Engineer: A loop lysine, set between a proline and an arginine, stands out at this site on the DUF952 domain-containing protein from Aquisalinus. The binder is an antibody Fv.

The target sequence is: MEPTIIYRLLTEEDWSAARADALVPRRAIDEADGYFHLSAENQLIETANLHFDGTDTLFALGFDAAALEADLKWEMAPKRGQEFPHFYGDALRVKHADRLLRLDRRPGGSFAVTGMDSL

The starting design is: VH: EVQLVQSGAEVKKPGSSVKVSCKASGGTLYYYKVSWVRQAPGQGLEWMGGYKPQAGVANYAQKFQGRVTITADESTSTAYMELSSLRSEDTAVYYCARMEYNDDDGMYSGGRYLGYWGQGTLVTVSS VL: DIQMTQSPSSLSASVGDRVTITCRASQSIETFLNWYQQKPGKAPKLLIYDASTLQSGVPSRFSGSGSGTDFTLTISSLQPEDFATYYCQQVYSAITTFGQGTKLEIK

The predicted pose of the binder on its target:
Amino acid sequence: MEPTIIYRLLTEEDWSAARADALVPRRAIDEADGYFHLSAENQLIETANLHFDGTDTLFALGFDAAALEADLKWEMAPKRGQEFPHFYGDALRVKHADRLLRLDRRPGGSFAVTGMDSL
Amino acid sequence: EVQLVQSGAEVKKPGSSVKVSCKASGGTLYYYKVSWVRQAPGQGLEWMGGYKPQAGVANYAQKFQGRVTITADESTSTAYMELSSLRSEDTAVYYCARMEYNDDDGMYSGGRYLGYWGQGTLVTVSS
Amino acid sequence: DIQMTQSPSSLSASVGDRVTITCRASQSIETFLNWYQQKPGKAPKLLIYDASTLQSGVPSRFSGSGSGTDFTLTISSLQPEDFATYYCQQVYSAITTFGQGTKLEIK
């Protein structure tokens, strides 16, 4: 049985902070909405392309959805027309991550996954 | 087009409660935080709280914690604000407003704002 | 709660004047700041969101700037319909707050 992995997109700065603190930093939107915004694998590239125009490198920290299930809700994002995973827990911990993806912007301007490290 | 229509003006005695309704047409409240904002005569806007039906999460300004409850009924597309233990200083116009999201995943956008407002409900508290 | 302080509290100006209104947050709110206009007896109307993005249908004489703690709303050439009260609002926190308002009056 293969686990469902859900991802948190991180800038290089975010990832540097997360490694140092062992905690995924909240963004302002997470504070305002009261949960961590996450992405399913099939949502990851579009989300990166829509929101990270100012950088050429991103990381995506992957978590087994089952490990987060107690505080995880899949909720509709009306403009995207899809449900997105929202984590209502107090902390998203780096030690619980399953993997780390590297994403790089291609010459055509779209991100692609260029690396993966098991964690 | 989304329209928010509020219940009519109310006159209340001190110590009682008031419940104001806010019905949406042309759209839903389910995916959106519905805020309640009041304005006492001659005064500024004061955010009281918000409730997001989808998430089941409410947040209240410290000043109103314990006296305000914001709820919604999905079947009627109606939000409610109940304010208890009324005092004369609670005399105000009470607005409902729907928080719009310029970007629907919310992760990286600062595009949140109160875009659709109700017409306001005057609540007068007098003995 | 994050406090928002507007300056000035009131302002008198003439049609055609350039007007600036400032808003200061008690902590960094990044760009998560909105500006609203309110006329007597009416609900507030959004002018600007995300500090500087003009809402659809709002005249281009309105502009916003700033990030962090200090923000400015500018009206480049006042029109008669611009006499109103203006509010900033932070949406950085789940508990959002308005500034106290700036009343813009005709001179």

Analyst: All structures and binding effects here are computed predictions, with no laboratory measurement behind them. That lysine is K79. Target residues have no prefix, while H: and L: mark the binder's heavy and light chains, each numbered sequentially. Each mutant is built on the template, the best design so far, and compared with it.

Engineer: What does H:Q54I do in CDR-H2?

Analyst: It underperforms in silico. The glutamine lies against E75, and the mutant has no reliable pose. A branched hydrocarbon may be a poorer neighbor for that carboxylate than a polar amide.

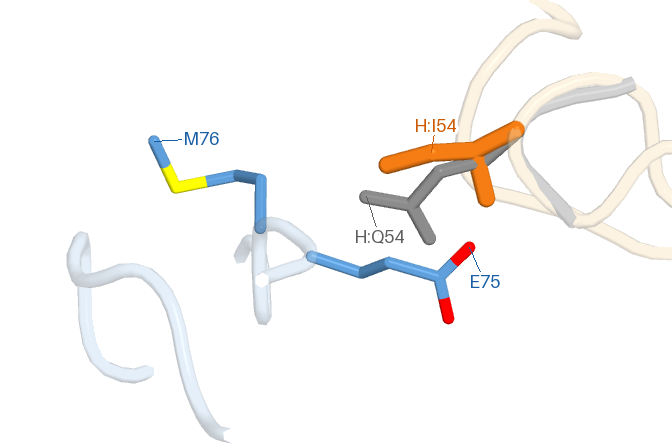
H:Q54I is overlaid on the earlier pose near E75 and M76, with the old side chain gray, the new one orange and target residues blue. Dashes in these pictures mark polar contacts in a single prediction; the text goes by what most predictions agree on, which may be fewer bonds.

Engineer: And H:D105L, in CDR-H3?

Analyst: The calculation disfavors it. The aspartate has a backbone hydrogen bond with H37. Leucine could make that too, so its bulk or lack of charge may be responsible, but its placement is too uncertain to tell.

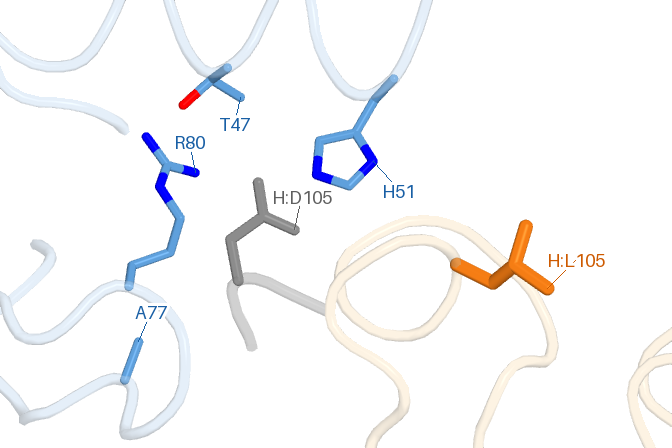
H:D105L is overlaid on the earlier pose beside T47, H51, A77 and R80.

Engineer: What about H:R112G, further along that loop?

Analyst: This swap is predicted to weaken binding. The arginine rests on I29 in a target helix. No dependable pose emerges with glycine, which has no side chain to cover that surface and may also loosen the loop.

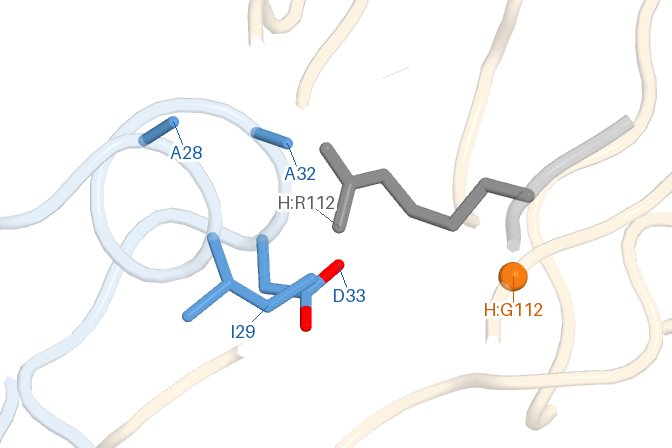
H:R112G is shown with A28, I29, A32 and D33.

Engineer: How do H:V57I in CDR-H2 and L:A94V in CDR-L3 fare together?

Analyst: The pair outperforms the start in silico and becomes the template. H:V57 has no consistent contact, whereas the longer isoleucine reaches K73 and Y88. L:A94 sits against A32, and its valine replacement against D33.

Elsewhere, H:K52 trades a hydrogen bond to Y35 for a salt bridge with E75, H:D105 gains a backbone hydrogen bond with H51, and H:R112 meets A32. H:Y101 loses its backbone bond with K79, and H:D103 its packing against H51. The larger side chains plausibly fill space better, but neither swap can take the credit alone.

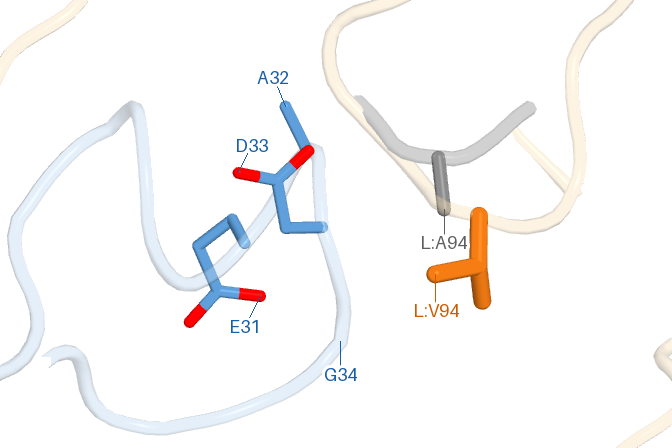
L:A94V is shown with E31, A32, D33 and G34.

Engineer: What happens with H:I57W plus H:G106F in CDR-H3?

Analyst: That mutant is far inferior by the score. In the template, H:I57 lies against K73 and Y88, while H:G106 only grazes H37, T47 and H51. Two large rings may crowd these spots, though without a trustworthy pose or separate swaps, the blame can't be assigned.

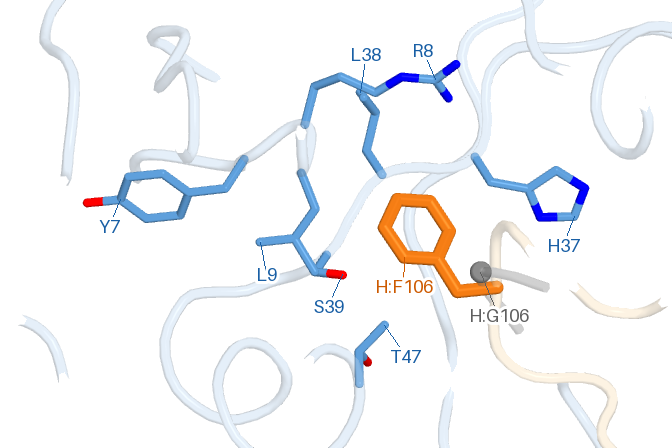
H:G106F is shown among target residues including L9, H37 and T47.

Engineer: And H:I57A by itself?

Analyst: It is strongly disfavored by the calculation. Alanine loses the contacts with K73 and Y88, and the return of the backbone bond between H:Y101 and K79 doesn't compensate. The position seems to need enough hydrocarbon to reach the lysine's chain and the tyrosine's ring.

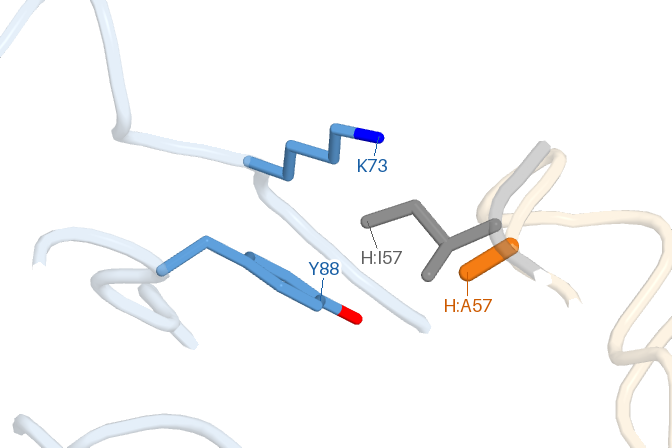
H:I57A is shown with K73 and Y88.

Engineer: Suppose H:R112E is combined with L:F32Y in CDR-L1.

Analyst: Binding is predicted to weaken greatly. The template's arginine contacts I29 and A32 and forms a salt bridge with D33, while its phenylalanine covers A28, I29 and A32. The mutant can't be placed reliably. Repulsion between glutamate and D33 is a reasonable suspect, but this pair doesn't isolate it.

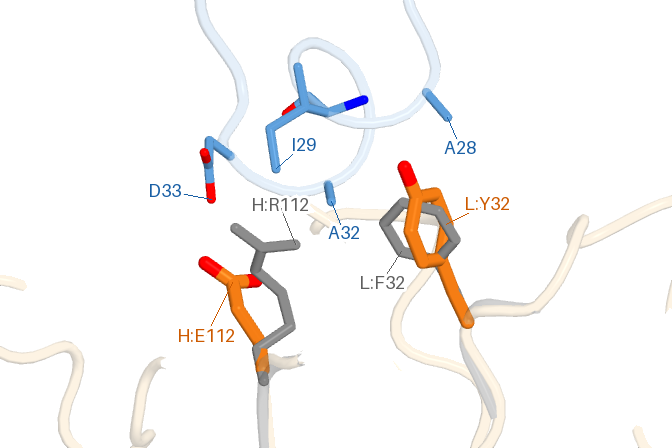
H:R112E and L:F32Y are overlaid on the earlier pose near A28, I29, A32 and D33.

Engineer: Back in CDR-H3, what does H:D103S do?

Analyst: It comes out about level by the score, so the template stays. Aspartate only brushes K79, and serine brushes H51 and K79. Nearby, H:Y101 regains its backbone bond with K79, while H:D105 exchanges its backbone bond with H51 for contact with R80. The charge at H:D103 appears dispensable.

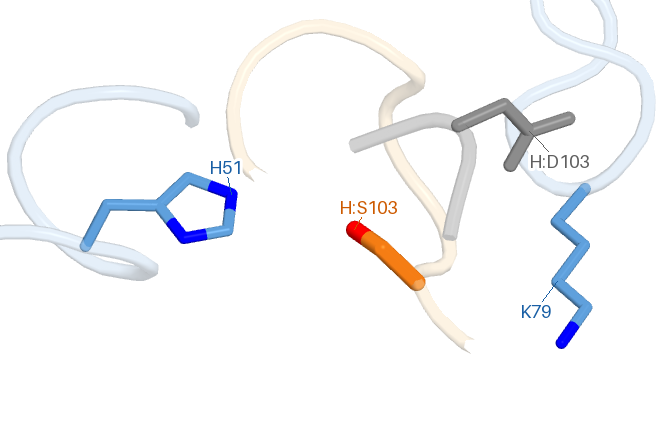
H:D103S is shown with H51 and K79, the old binder overlaid on the new pose.

Engineer: How about H:A55L in CDR-H2?

Analyst: It underperforms badly in silico. Alanine has a backbone hydrogen bond with K73, so the loop runs close to the target strand. Leucine yields no credible pose, perhaps because there is too little room.

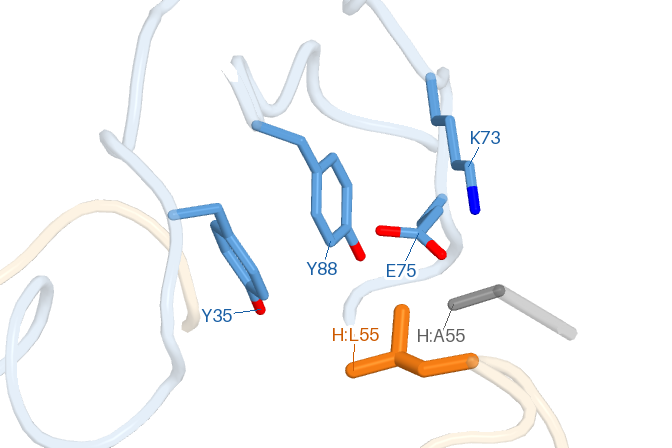
H:A55L is shown with Y35, K73, E75 and Y88.

Engineer: What comes of H:D103V?

Analyst: Predicted binding is essentially unchanged, and the swap isn't kept. Valine skims K79 as aspartate does, and H:D105 adds contact with A77. Acidic, polar and hydrophobic residues all fare alike, suggesting this side chain contributes little.

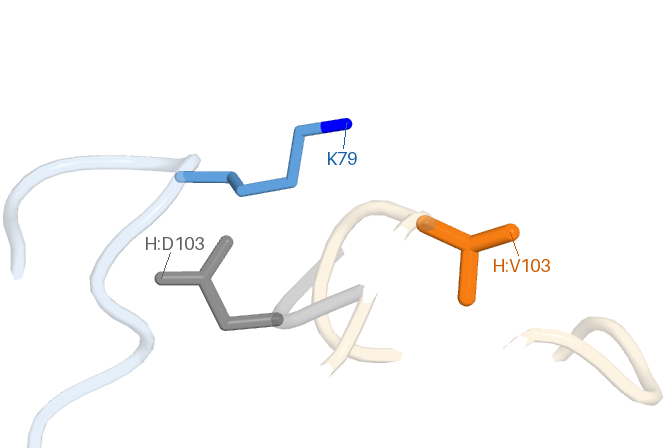
H:D103V is shown with K79, the old binder overlaid on the new pose.

Engineer: And L:F32Y on its own?

Analyst: It is inferior by the score. Tyrosine keeps the contacts with A28 and A32 but replaces packing against I29 with a hydrogen bond to its backbone. H:D104 gains a backbone bond with R80, and H:D105 loses one with H51. This nonpolar patch seems to prefer a ring without a hydroxyl. The earlier pair's larger drop suggests H:R112E adds harm of its own.

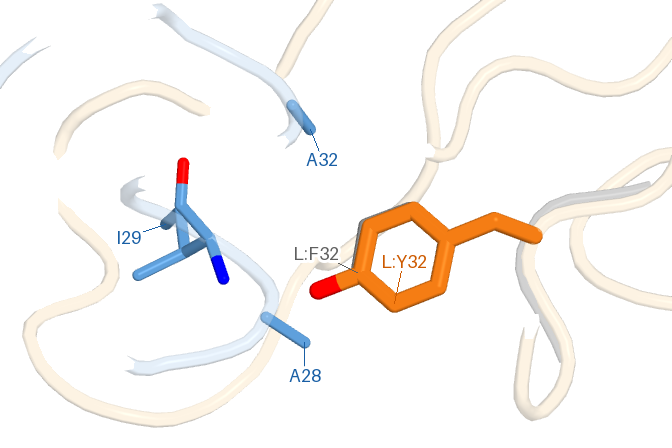
L:F32Y is shown with A28, I29 and A32.

Engineer: What does H:Y30K do in CDR-H1?

Analyst: The calculation favors it, and it joins the template. Neither tyrosine nor lysine holds a lasting contact with the target, so the contacts don't explain the gain.

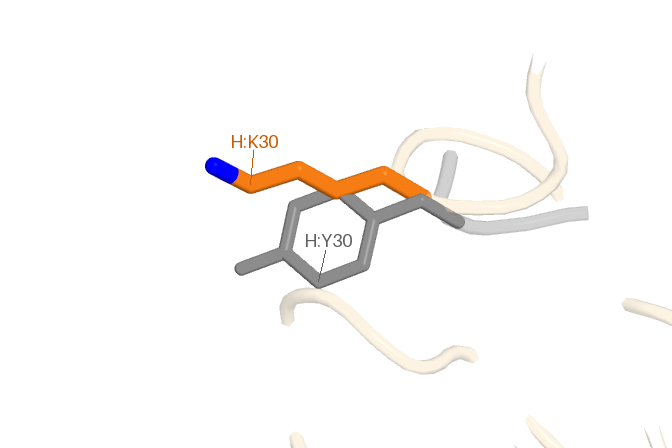
H:Y30K is shown with no target residue close enough to draw.

Engineer: And H:N102P in CDR-H3?

Analyst: It is predicted to strengthen binding and is carried forward. Asparagine hardly meets K79, whereas proline has a backbone hydrogen bond with it, presumably through its carbonyl, since proline lacks an amide hydrogen. Its ring restricts the backbone and may hold the loop in a suitable shape.

H:A55 also gains contact with Y88, H:Y101 hydrogen-bonds to D33, and H:D105 settles against K79. In exchange, H:D104 stops packing against R80, and H:D105 loses hydrogen bonds to H37 and H86.

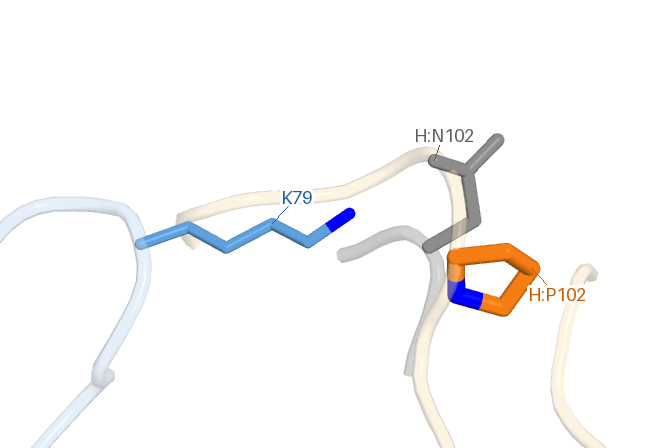
H:N102P is shown with K79.

Engineer: How does H:K52V fare in CDR-H2?

Analyst: It is heavily disfavored by the calculation. Lysine's salt bridge with E75 disappears, and valine finds no stable partner. H:I57 also loses K73, and H:Y101 its bond to D33. A long, positive side chain probably helps anchor the loop at E75.

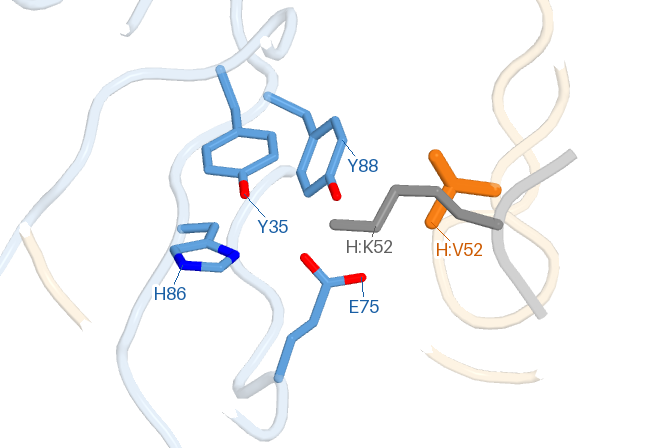
H:K52V is shown with Y35, E75, H86 and Y88.

Engineer: What about H:Y101M in CDR-H3?

Analyst: This mutant underperforms in silico. Tyrosine has a hydrogen bond to D33 and a backbone bond with K79, while methionine merely grazes D33. H:A55 loses Y88 and H:D105 loses K79, although H:D105 picks up H51 and H:R112 picks up I29. The missing hydroxyl, a good donor for a carboxylate, likely accounts for part of the drop.

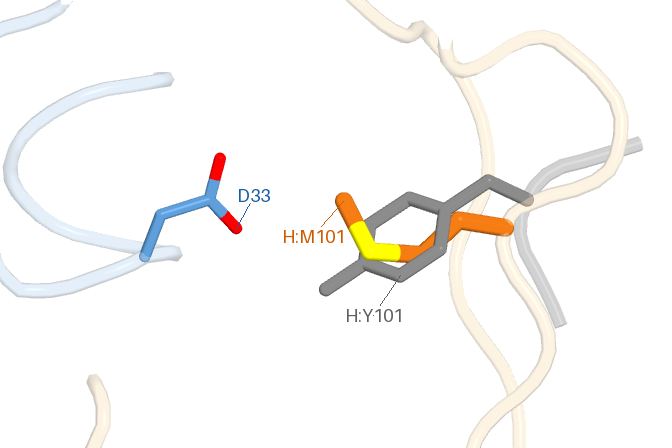
H:Y101M is shown with D33.

Engineer: And H:A55G?

Analyst: By the score, it is far inferior. Glycine retains the backbone bond with K73 but loses the one with E75 and the contact with Y88. CDR-H3 shifts too: H:Y101 loses D33, H:D105 loses K79 and H:Y108 loses F52, despite new hydrogen bonds from H:D105 to H51 and R80 and from H:S109 to D33. With leucine also disfavored, a methyl group looks like the size that fits.

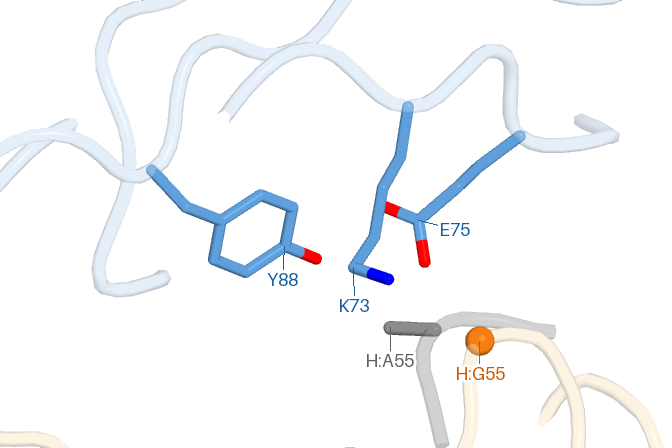
H:A55G is shown with K73, E75 and Y88.

Engineer: Which design is best overall?

Analyst: The one carrying H:Y30K, H:V57I, H:N102P and L:A94V. It far outperforms the start in silico, and its interface is predicted with confidence.

Its sequence is: VH: EVQLVQSGAEVKKPGSSVKVSCKASGGTLKYYKVSWVRQAPGQGLEWMGGYKPQAGIANYAQKFQGRVTITADESTSTAYMELSSLRSEDTAVYYCARMEYPDDDGMYSGGRYLGYWGQGTLVTVSS VL: DIQMTQSPSSLSASVGDRVTITCRASQSIETFLNWYQQKPGKAPKLLIYDASTLQSGVPSRFSGSGSGTDFTLTISSLQPEDFATYYCQQVYSVITTFGQGTKLEIK

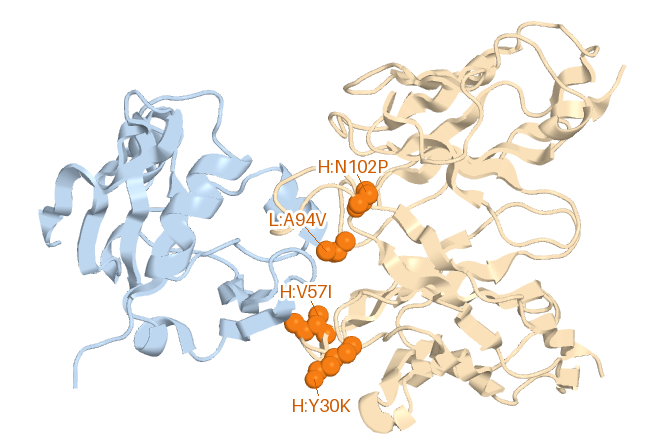
The final complex is shown with the target pale blue, the binder pale orange and the side chains that differ from the start as orange spheres.

Engineer: So what does this target want from a binder?

Analyst: Around K73, E75 and Y88, the predictions favor a closely fitted CDR-H2: a positive charge at H:K52, a polar amide at H:Q54, a methyl at H:A55 and a medium-sized hydrophobic side chain at H:I57. At K79, they favor backbone hydrogen bonds from H:Y101 and the constrained H:P102.

On the helix, they favor the nonpolar ring of L:F32 over A28, I29 and A32, with H:R112 and H:Y101 offering D33 a positive charge and a hydroxyl, and L:V94 alongside. The final model also places H:Y31 against M76 and P78, and H:Y108 against H37, T47, H51 and F52, though no swap tests either. H:D103 tolerates serine or valine, and H:K30 is favored for reasons the contacts leave open.

The predictions argue against removing the charges facing E75 and D33, changing the size of H:A55, shortening H:I57 or adding a hydroxyl to L:F32. They also disfavor the hydrophobic replacements tried at H:Q54, H:Y101 and H:D105, and large rings placed at H:I57 and H:G106 together.